Mutating a minibinder against YurZ

The target was YurZ, an alkylhydroperoxidase/carboxymuconolactone decarboxylase family protein from Micrococcales.

Target sequence: MDHSERLRRLVLDVQPEDPPCASATPVSLDARTRCLVRFAALVAVDASSPSVRHEIDHAVSEGASAEDIVDVLEAIGPLVGRAKVVTAAPRVAIALGVDLDLLGEY

Starting binder sequence: SEEESKERAKELVEEAERIIEELEEEIAGSPPNEDAEDTLIEIKPIYMALKRVLEEEGNVELGEQYLERIKQEAREIRELLQ

Computed backbone of the complex, before any changes:
Amino acid sequence: MDHSERLRRLVLDVQPEDPPCASATPVSLDARTRCLVRFAALVAVDASSPSVRHEIDHAVSEGASAEDIVDVLEAIGPLVGRAKVVTAAPRVAIALGVDLDLLGEY
Amino acid sequence: SEEESKERAKELVEEAERIIEELEEEIAGSPPNEDAEDTLIEIKPIYMALKRVLEEEGNVELGEQYLERIKQEAREIRELLQ
Repeated sequence: MDHSERLRRLVLDVQPEDPPCASATPVSLDARTRCLVRFAALVAVDASSPSVRHEIDHAVSEGASAEDIVDVLEAIGPLVGRAKVVTAAPRVAIALGVDLDLLGEY
Repeated sequence: SEEESKERAKELVEEAERIIEELEEEIAGSPPNEDAEDTLIEIKPIYMALKRVLEEEGNVELGEQYLERIKQEAREIRELLQ
């Protein structure tokens, strides 16, 4: 199925009766990229801390670098606003093992 | 007015501090929960950012948004501890 037909189905909100799990999925975006897209979406919708951390871990397991993940936060910041970035940045730091000592003791 | 903004900023900081103290006690009084502990660790940088935007930028509106994020994370912790 080409992208035009896939898009028509999305526009019309038509769901296939059978899940495509039995057929080869035509995947243009590789797994790493899909994880980064999902991470960005989770930040944008204020997903829970465990959900965001899980997606970060998943992205890393699929080959995302720390730089890839930080790049995503910086790219979406102007769209989602400072409050969502300031919420997500500590989650990223903890998931990647980045030292937060520069903040000092609370 | 400037006086009202300074009073509001003080209220925001005090409420954030109270929430964090309460969460520390609630987590300590509950069975170990790694997700709740990690979420509390994540709240502390948000609190520091709240203080910074109030003190350095005088941005009460953004401070309100950061406090709301802290409250939302607090609700998540409390749900995890149930």

All structures and binding effects described here were predicted by computer, not measured in a laboratory.

The first mutant carried A49I, in the binder's second helix, where Ala49 grazed the target's Val86. Put simply, A49I was predicted to make the binder stick far less tightly. No reliable bound arrangement emerged, perhaps because a branched side chain needed more room than the site offered.

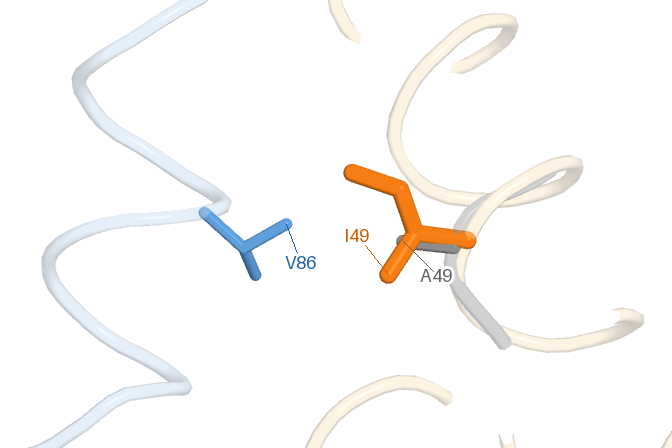
A49I overlaid on the earlier pose near target Val86, with the old side chain gray, the new one orange and the target residue blue. Dashes in these pictures mark polar contacts in a single prediction; a bond that most other predictions lack is treated as absent in the text.

The next mutant combined D35F, I41F, R69S and E76K. Binder residues Asp35 and Arg69 had formed salt bridges with target Arg53 and Asp46, respectively, while Ile41 touched target Ile94 and Glu76 met target Ser48 and Ser49. This variant was expected to be much less able to bind. It could not be placed with confidence; lost polar contacts may have contributed, but no single mutation could be blamed.

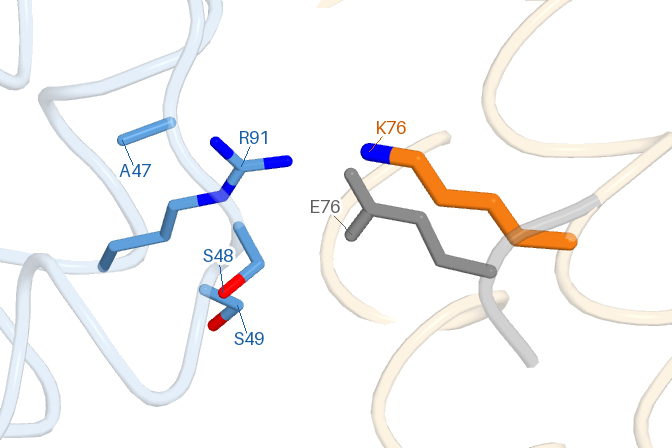
E76K beside target Ala47, Ser48, Ser49 and Arg91.

D38I replaced a second-helix aspartate that only brushed target Arg53 and Ile94. In the prediction, it seemed highly favorable to binding, and this mutant became the working design. The isoleucine rested against both residues, probably because a nonpolar side chain suited Ile94 and the hydrocarbon stem of Arg53.

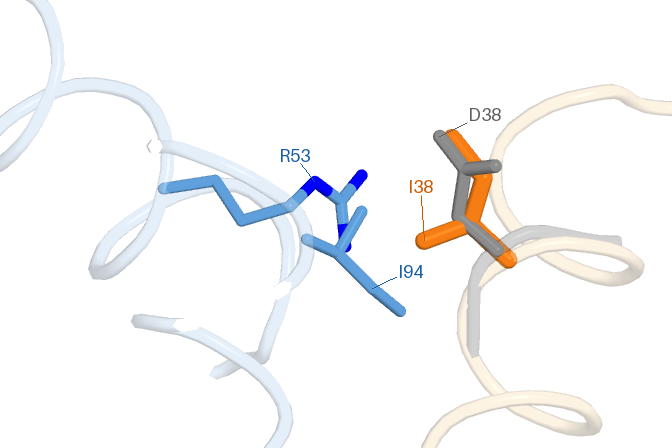
D38I beside target Arg53 and Ile94.

Y66E replaced a third-helix tyrosine lying against target Ala83 and Val86. The model suggested that it left affinity far lower than before. No dependable complex formed, plausibly because a charged carboxylate was a poor substitute for a ring covering nonpolar surface.

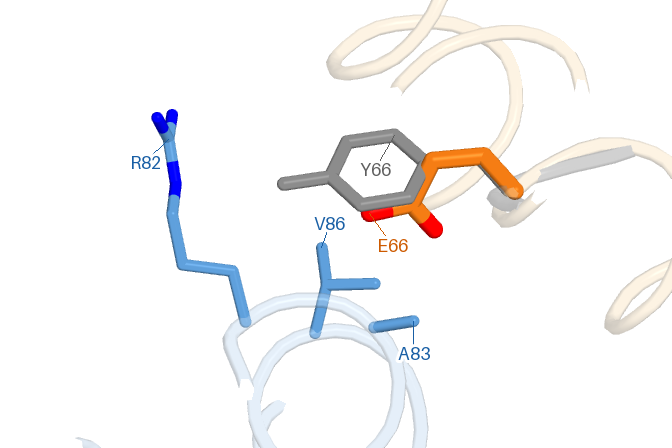
Y66E overlaid on the earlier pose near target Arg82, Ala83 and Val86.

D35E, M48I, R69S and E73W came together. The binder's Asp35, Arg69 and Glu73 had paired with target Arg53, Asp46 and Arg91, respectively, while its Met48 had no steady partner. Set against the working design, the mutant's predicted binding was far inferior. Binder Glu35 kept the salt bridge, Ile48 reached target Leu102 and Glu105, Ser69 hydrogen-bonded to target Thr87, and Trp73 lay against target Thr87 and Arg91. The tryptophan's bulk may have been costly, though these contacts did not explain the loss.

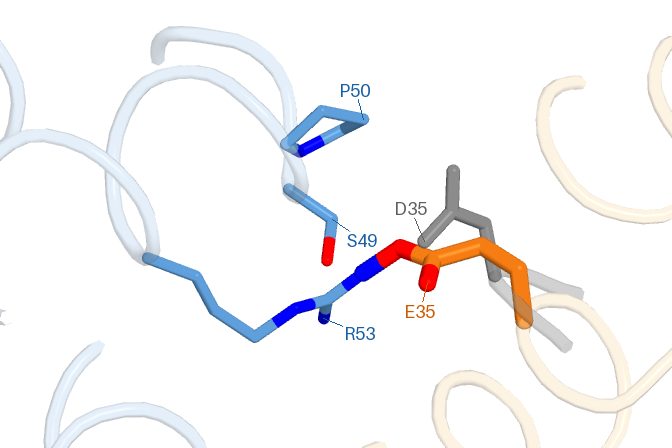
D35E beside target Ser49, Pro50 and Arg53.

Another mutant carried P45E, I46V, R52F and E73Q. Binder Pro45 had touched target Pro90 and Leu102, Ile46 had met target Val86 and Thr87, Arg52 had grazed target Tyr106, and Glu73 had paired with target Arg91. Here the mutations sharply lowered predicted binding. Binder Glu45 kept the proline's partners and Phe52 settled against target Tyr106, but Val46 lost target Thr87, which Gln73 touched in place of its salt bridge. Putting a charge against nonpolar residues at position 45 was one possible cause.

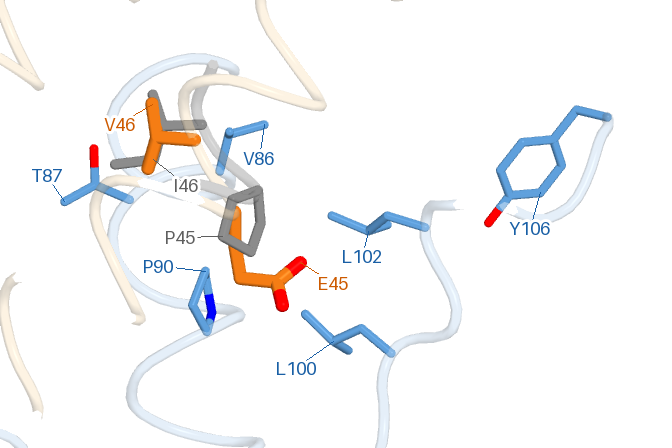
P45E and I46V among target Val86, Thr87, Pro90 and Leu102.

E42K, M48Q, Q65L and Y66F followed. Binder Glu42 had hydrogen-bonded to the target's Ser49, bridged its Arg53 and Arg91, and touched its Pro90 and Ile94. Binder Met48 and Gln65 had made little contact, while Tyr66 covered target Ala83 and Val86. Put simply, the modelled binder stuck far less tightly. Its placement was uncertain, and repulsion between the new lysine and both arginines was a likely contributor.

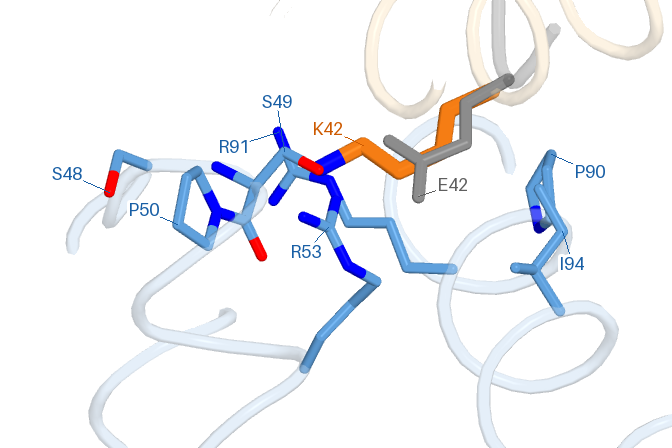
E42K overlaid on the earlier pose near target Ser49, Arg53, Pro90, Arg91 and Ile94.

D35E, M48I and R69S then returned with V53L. Binder Val53 had grazed target Arg82, Asp35 and Arg69 had held their salt bridges, and Met48 had lacked a partner. This variant was predicted to be better able to bind, and all four mutations were carried forward. Binder Glu35 still paired with target Arg53, Ile48 lay against target Leu102, Glu105 and Tyr106, Ser69 hydrogen-bonded to target Thr87, and Leu53 remained peripheral. Added nonpolar contact at position 48 may have helped. The contrast with the earlier, similar mutant pointed to harm from E73W, benefit from V53L, or both.

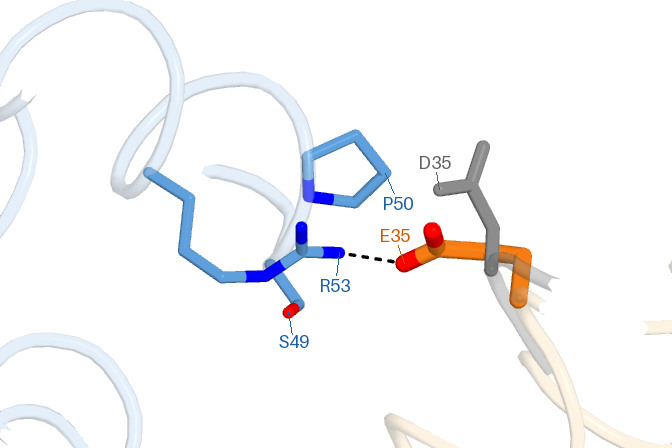
D35E with target Ser49, Pro50 and Arg53.

G29N altered a first-helix glycine with no lasting target contact. Placed in the working design, it seemed inconsequential for predicted binding and was not kept. The asparagine also stayed clear of the target, which probably explained the result, although binder Lys44 lost contact with target Tyr106.

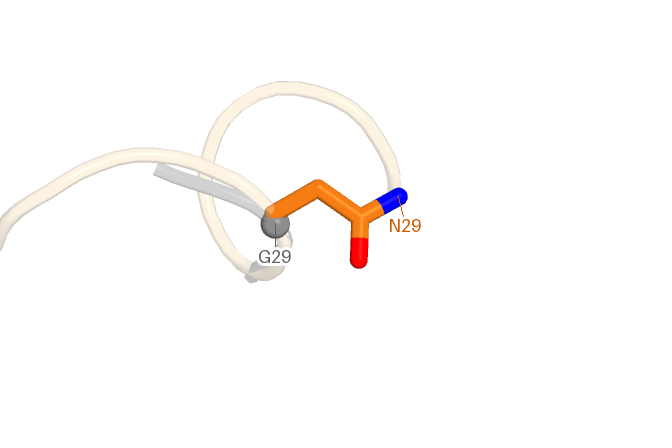
G29N, with no target residue close enough to be drawn.

T39V, P45L, E68D and L80F were tried together. Binder Thr39 had skimmed target Ser49 and Pro45 had touched target Pro90 and Leu102, while the binder's Glu68 and Leu80 had no steady partners. The model suggested that affinity was higher than before, and this became the working design. Binder Leu45 added target Leu103 to the proline's contacts, and Phe80 reached target Pro50; Val39 and Asp68 gained no partners. Wider nonpolar coverage was a plausible reason, though no mutation was tested alone.

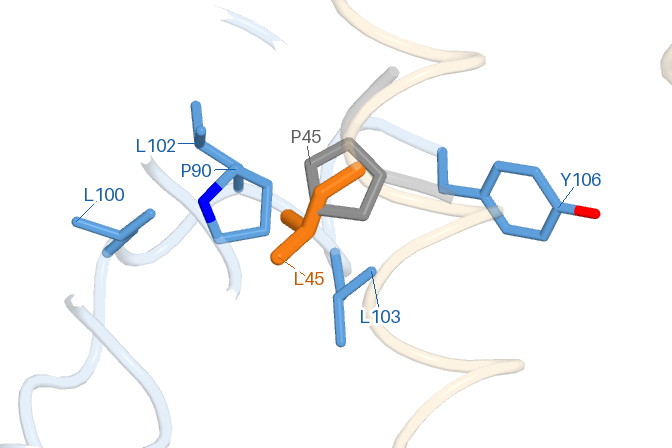
P45L among target Pro90, Leu100, Leu102, Leu103 and Tyr106.

Next came E35H, N59D, Y66D and F80L. Binder Glu35 had paired with target Arg53, the loop residue Asn59 had brushed target Arg82, Tyr66 had covered target Ala83 and Val86, and Phe80 had met target Pro50. Compared with the working design, computed binding was far inferior. No convincing complex emerged. As with Y66E, an acid at position 66 may have been enough to cause this.

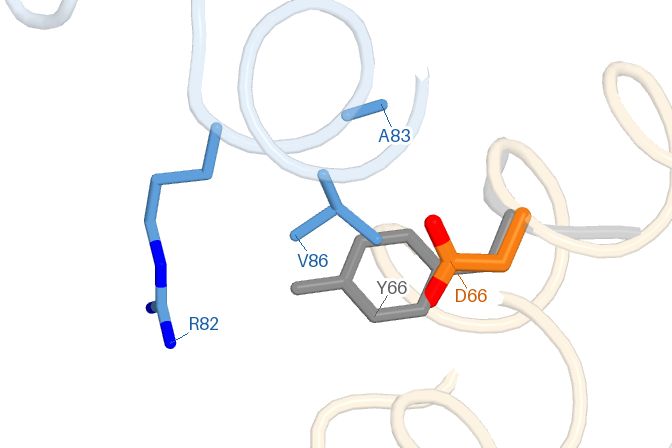
Y66D overlaid on the earlier pose near target Arg82, Ala83 and Val86.

E73S replaced the third-helix glutamate at position 73, which paired with target Arg91. Here the mutation kept predicted binding about steady, and it was not adopted. The serine hardly reached the arginine, suggesting that this salt bridge was dispensable, perhaps because binder Glu42 and Glu76 also paired with it.

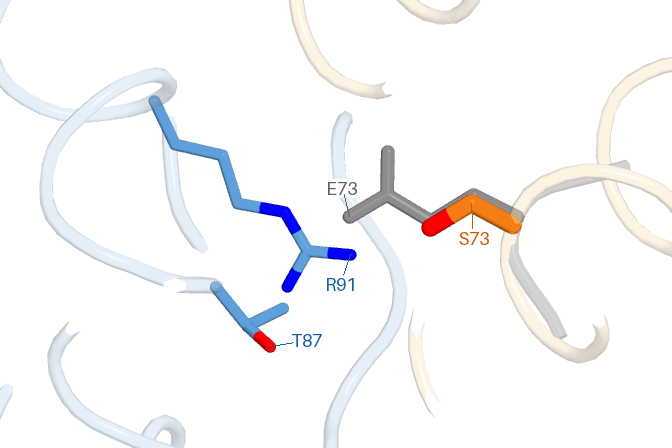
E73S beside target Thr87 and Arg91.

L45Q, Y66Q, E73I and E76Q were then combined. Binder Leu45 had lain against target Pro90, Leu102 and Leu103, Tyr66 had covered target Ala83 and Val86, and both glutamates had paired with target Arg91. Put simply, the mutant was predicted to stick far less tightly. Binder Gln45 lost target Leu103, Gln66 lost target Val86, and both salt bridges disappeared, along with a hydrogen bond to the backbone of target Ser49. These losses probably added up.

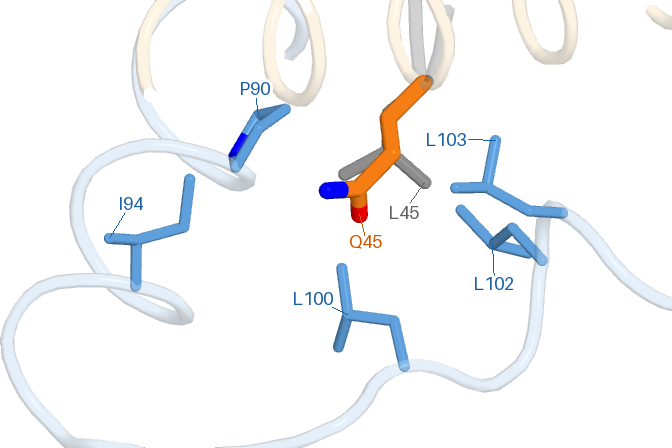
L45Q among target Pro90, Ile94, Leu102 and Leu103.

Another mutant carried E42R, L45N, I48D and E57R. Binder Glu42 had bridged target Arg53 and Arg91, Glu57 had paired with target Arg82, and Leu45 and Ile48 had shared target Leu102 and Leu103. The variant was expected to be much less able to bind. It found no trustworthy placement, consistent with positive charges facing arginines and polar groups facing leucines.

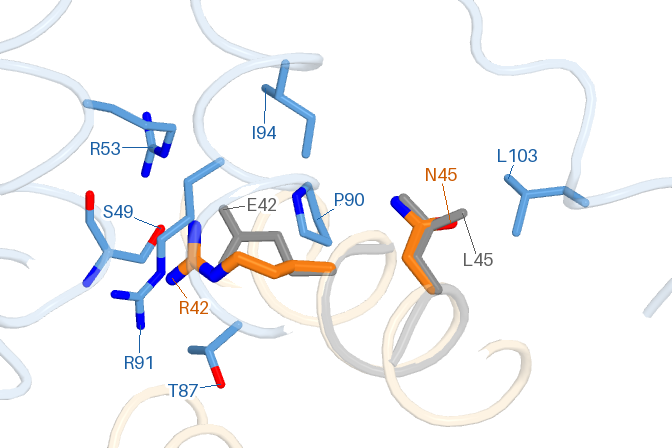
E42R and L45N overlaid on the earlier pose near target Arg53, Pro90, Arg91 and Leu103.

I20P, E42K, N59D and L62M followed. Binder Ile20 had skimmed target Tyr106, Glu42 had bridged target Arg53 and Arg91, and Leu62 had rested on target Arg82, which Asn59 brushed. In the model, the set seemed strongly unfavorable to binding. The complex was again uncertain; the charge reversal was a likely cause, and proline may also have disrupted the first helix.

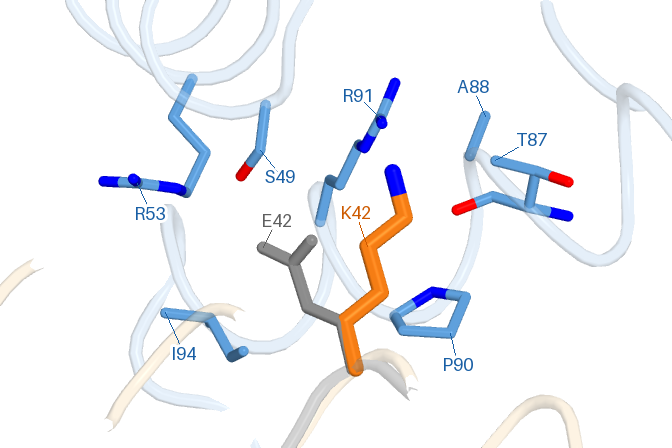
E42K overlaid on the earlier pose among target Ser49, Arg53, Arg91 and Ile94.

E35Q, I38T, A49M and Y66D came together. Binder Glu35 had paired with target Arg53, Ile38 had touched target Arg53 and Ile94, and Tyr66 had covered target Ala83 and Val86, the latter grazed by Ala49. The model suggested that affinity was far lower than before. No reliable arrangement appeared, echoing the single mutations that put bulk at position 49 or an acid at position 66.

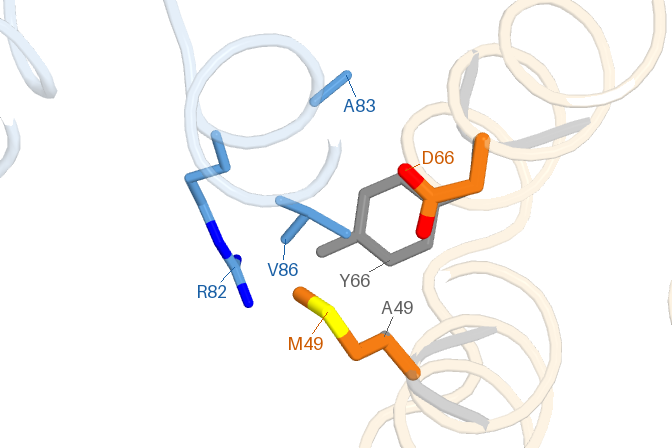
Y66D and A49M overlaid on the earlier pose near target Arg82, Ala83 and Val86.

E76V replaced a third-helix glutamate that touched the target's Ser48, hydrogen-bonded to its Ser49 backbone and paired with its Arg91. Set against the working design, the mutant's predicted binding was far inferior. The valine touched only target Pro50, which apparently could not make up for the lost polar bonds.

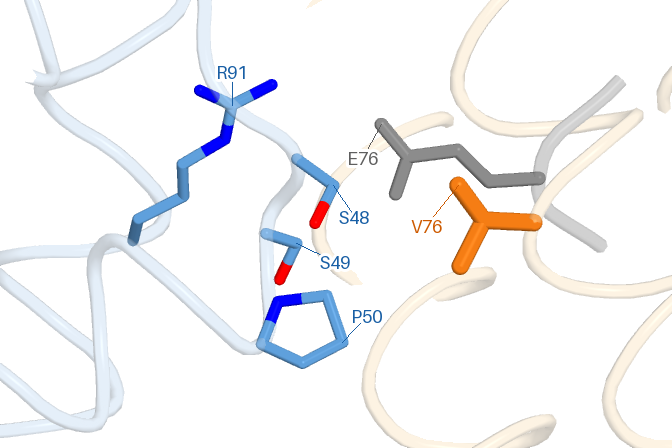
E76V beside target Ser48, Ser49, Pro50 and Arg91.

The best design overall carried D35E, D38I, T39V, P45L, M48I, V53L, E68D, R69S and L80F. It was predicted to bind far better than the starting binder, with a confidently modelled interface.

Final binder sequence: SEEESKERAKELVEEAERIIEELEEEIAGSPPNEEAEIVLIEIKLIYIALKRLLEEEGNVELGEQYLDSIKQEAREIREFLQ

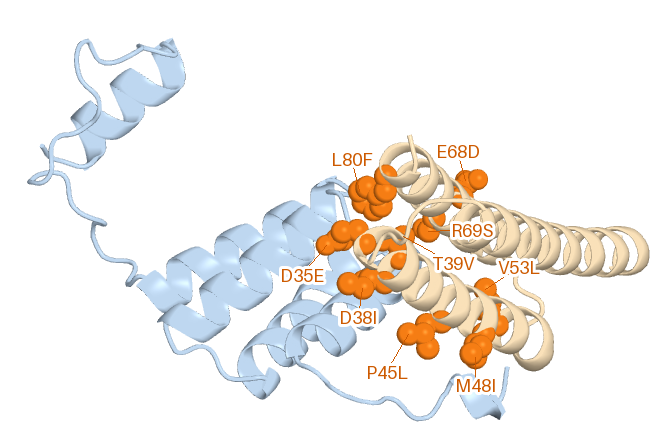
The whole final complex, with the target pale blue, the binder pale orange and the side chains that differ from the start as orange spheres.

The predictions favored a binder whose second and third helices covered the target's nonpolar patches and offered acids to its arginines. The clearest gain came from binder Ile38 against target Arg53 and Ile94. Single mutations also supported keeping an aromatic Tyr66 over target Ala83 and Val86, a small Ala49 nearby, and an acidic Glu76 beside target Ser49 and Arg91. Support came only from combined mutations for binder Glu42 between target Arg53 and Arg91, Leu45 and Ile48 against target Leu102 and Leu103, Ser69 at target Thr87, and Phe80 on target Pro50. The salt bridge from binder Glu73 appeared optional. On the binder, the predictions argued against bulk at position 49, an acid at 66, valine in place of the acid at 76 and, less directly, positive charge at 42 or polar side chains at 45 and 48.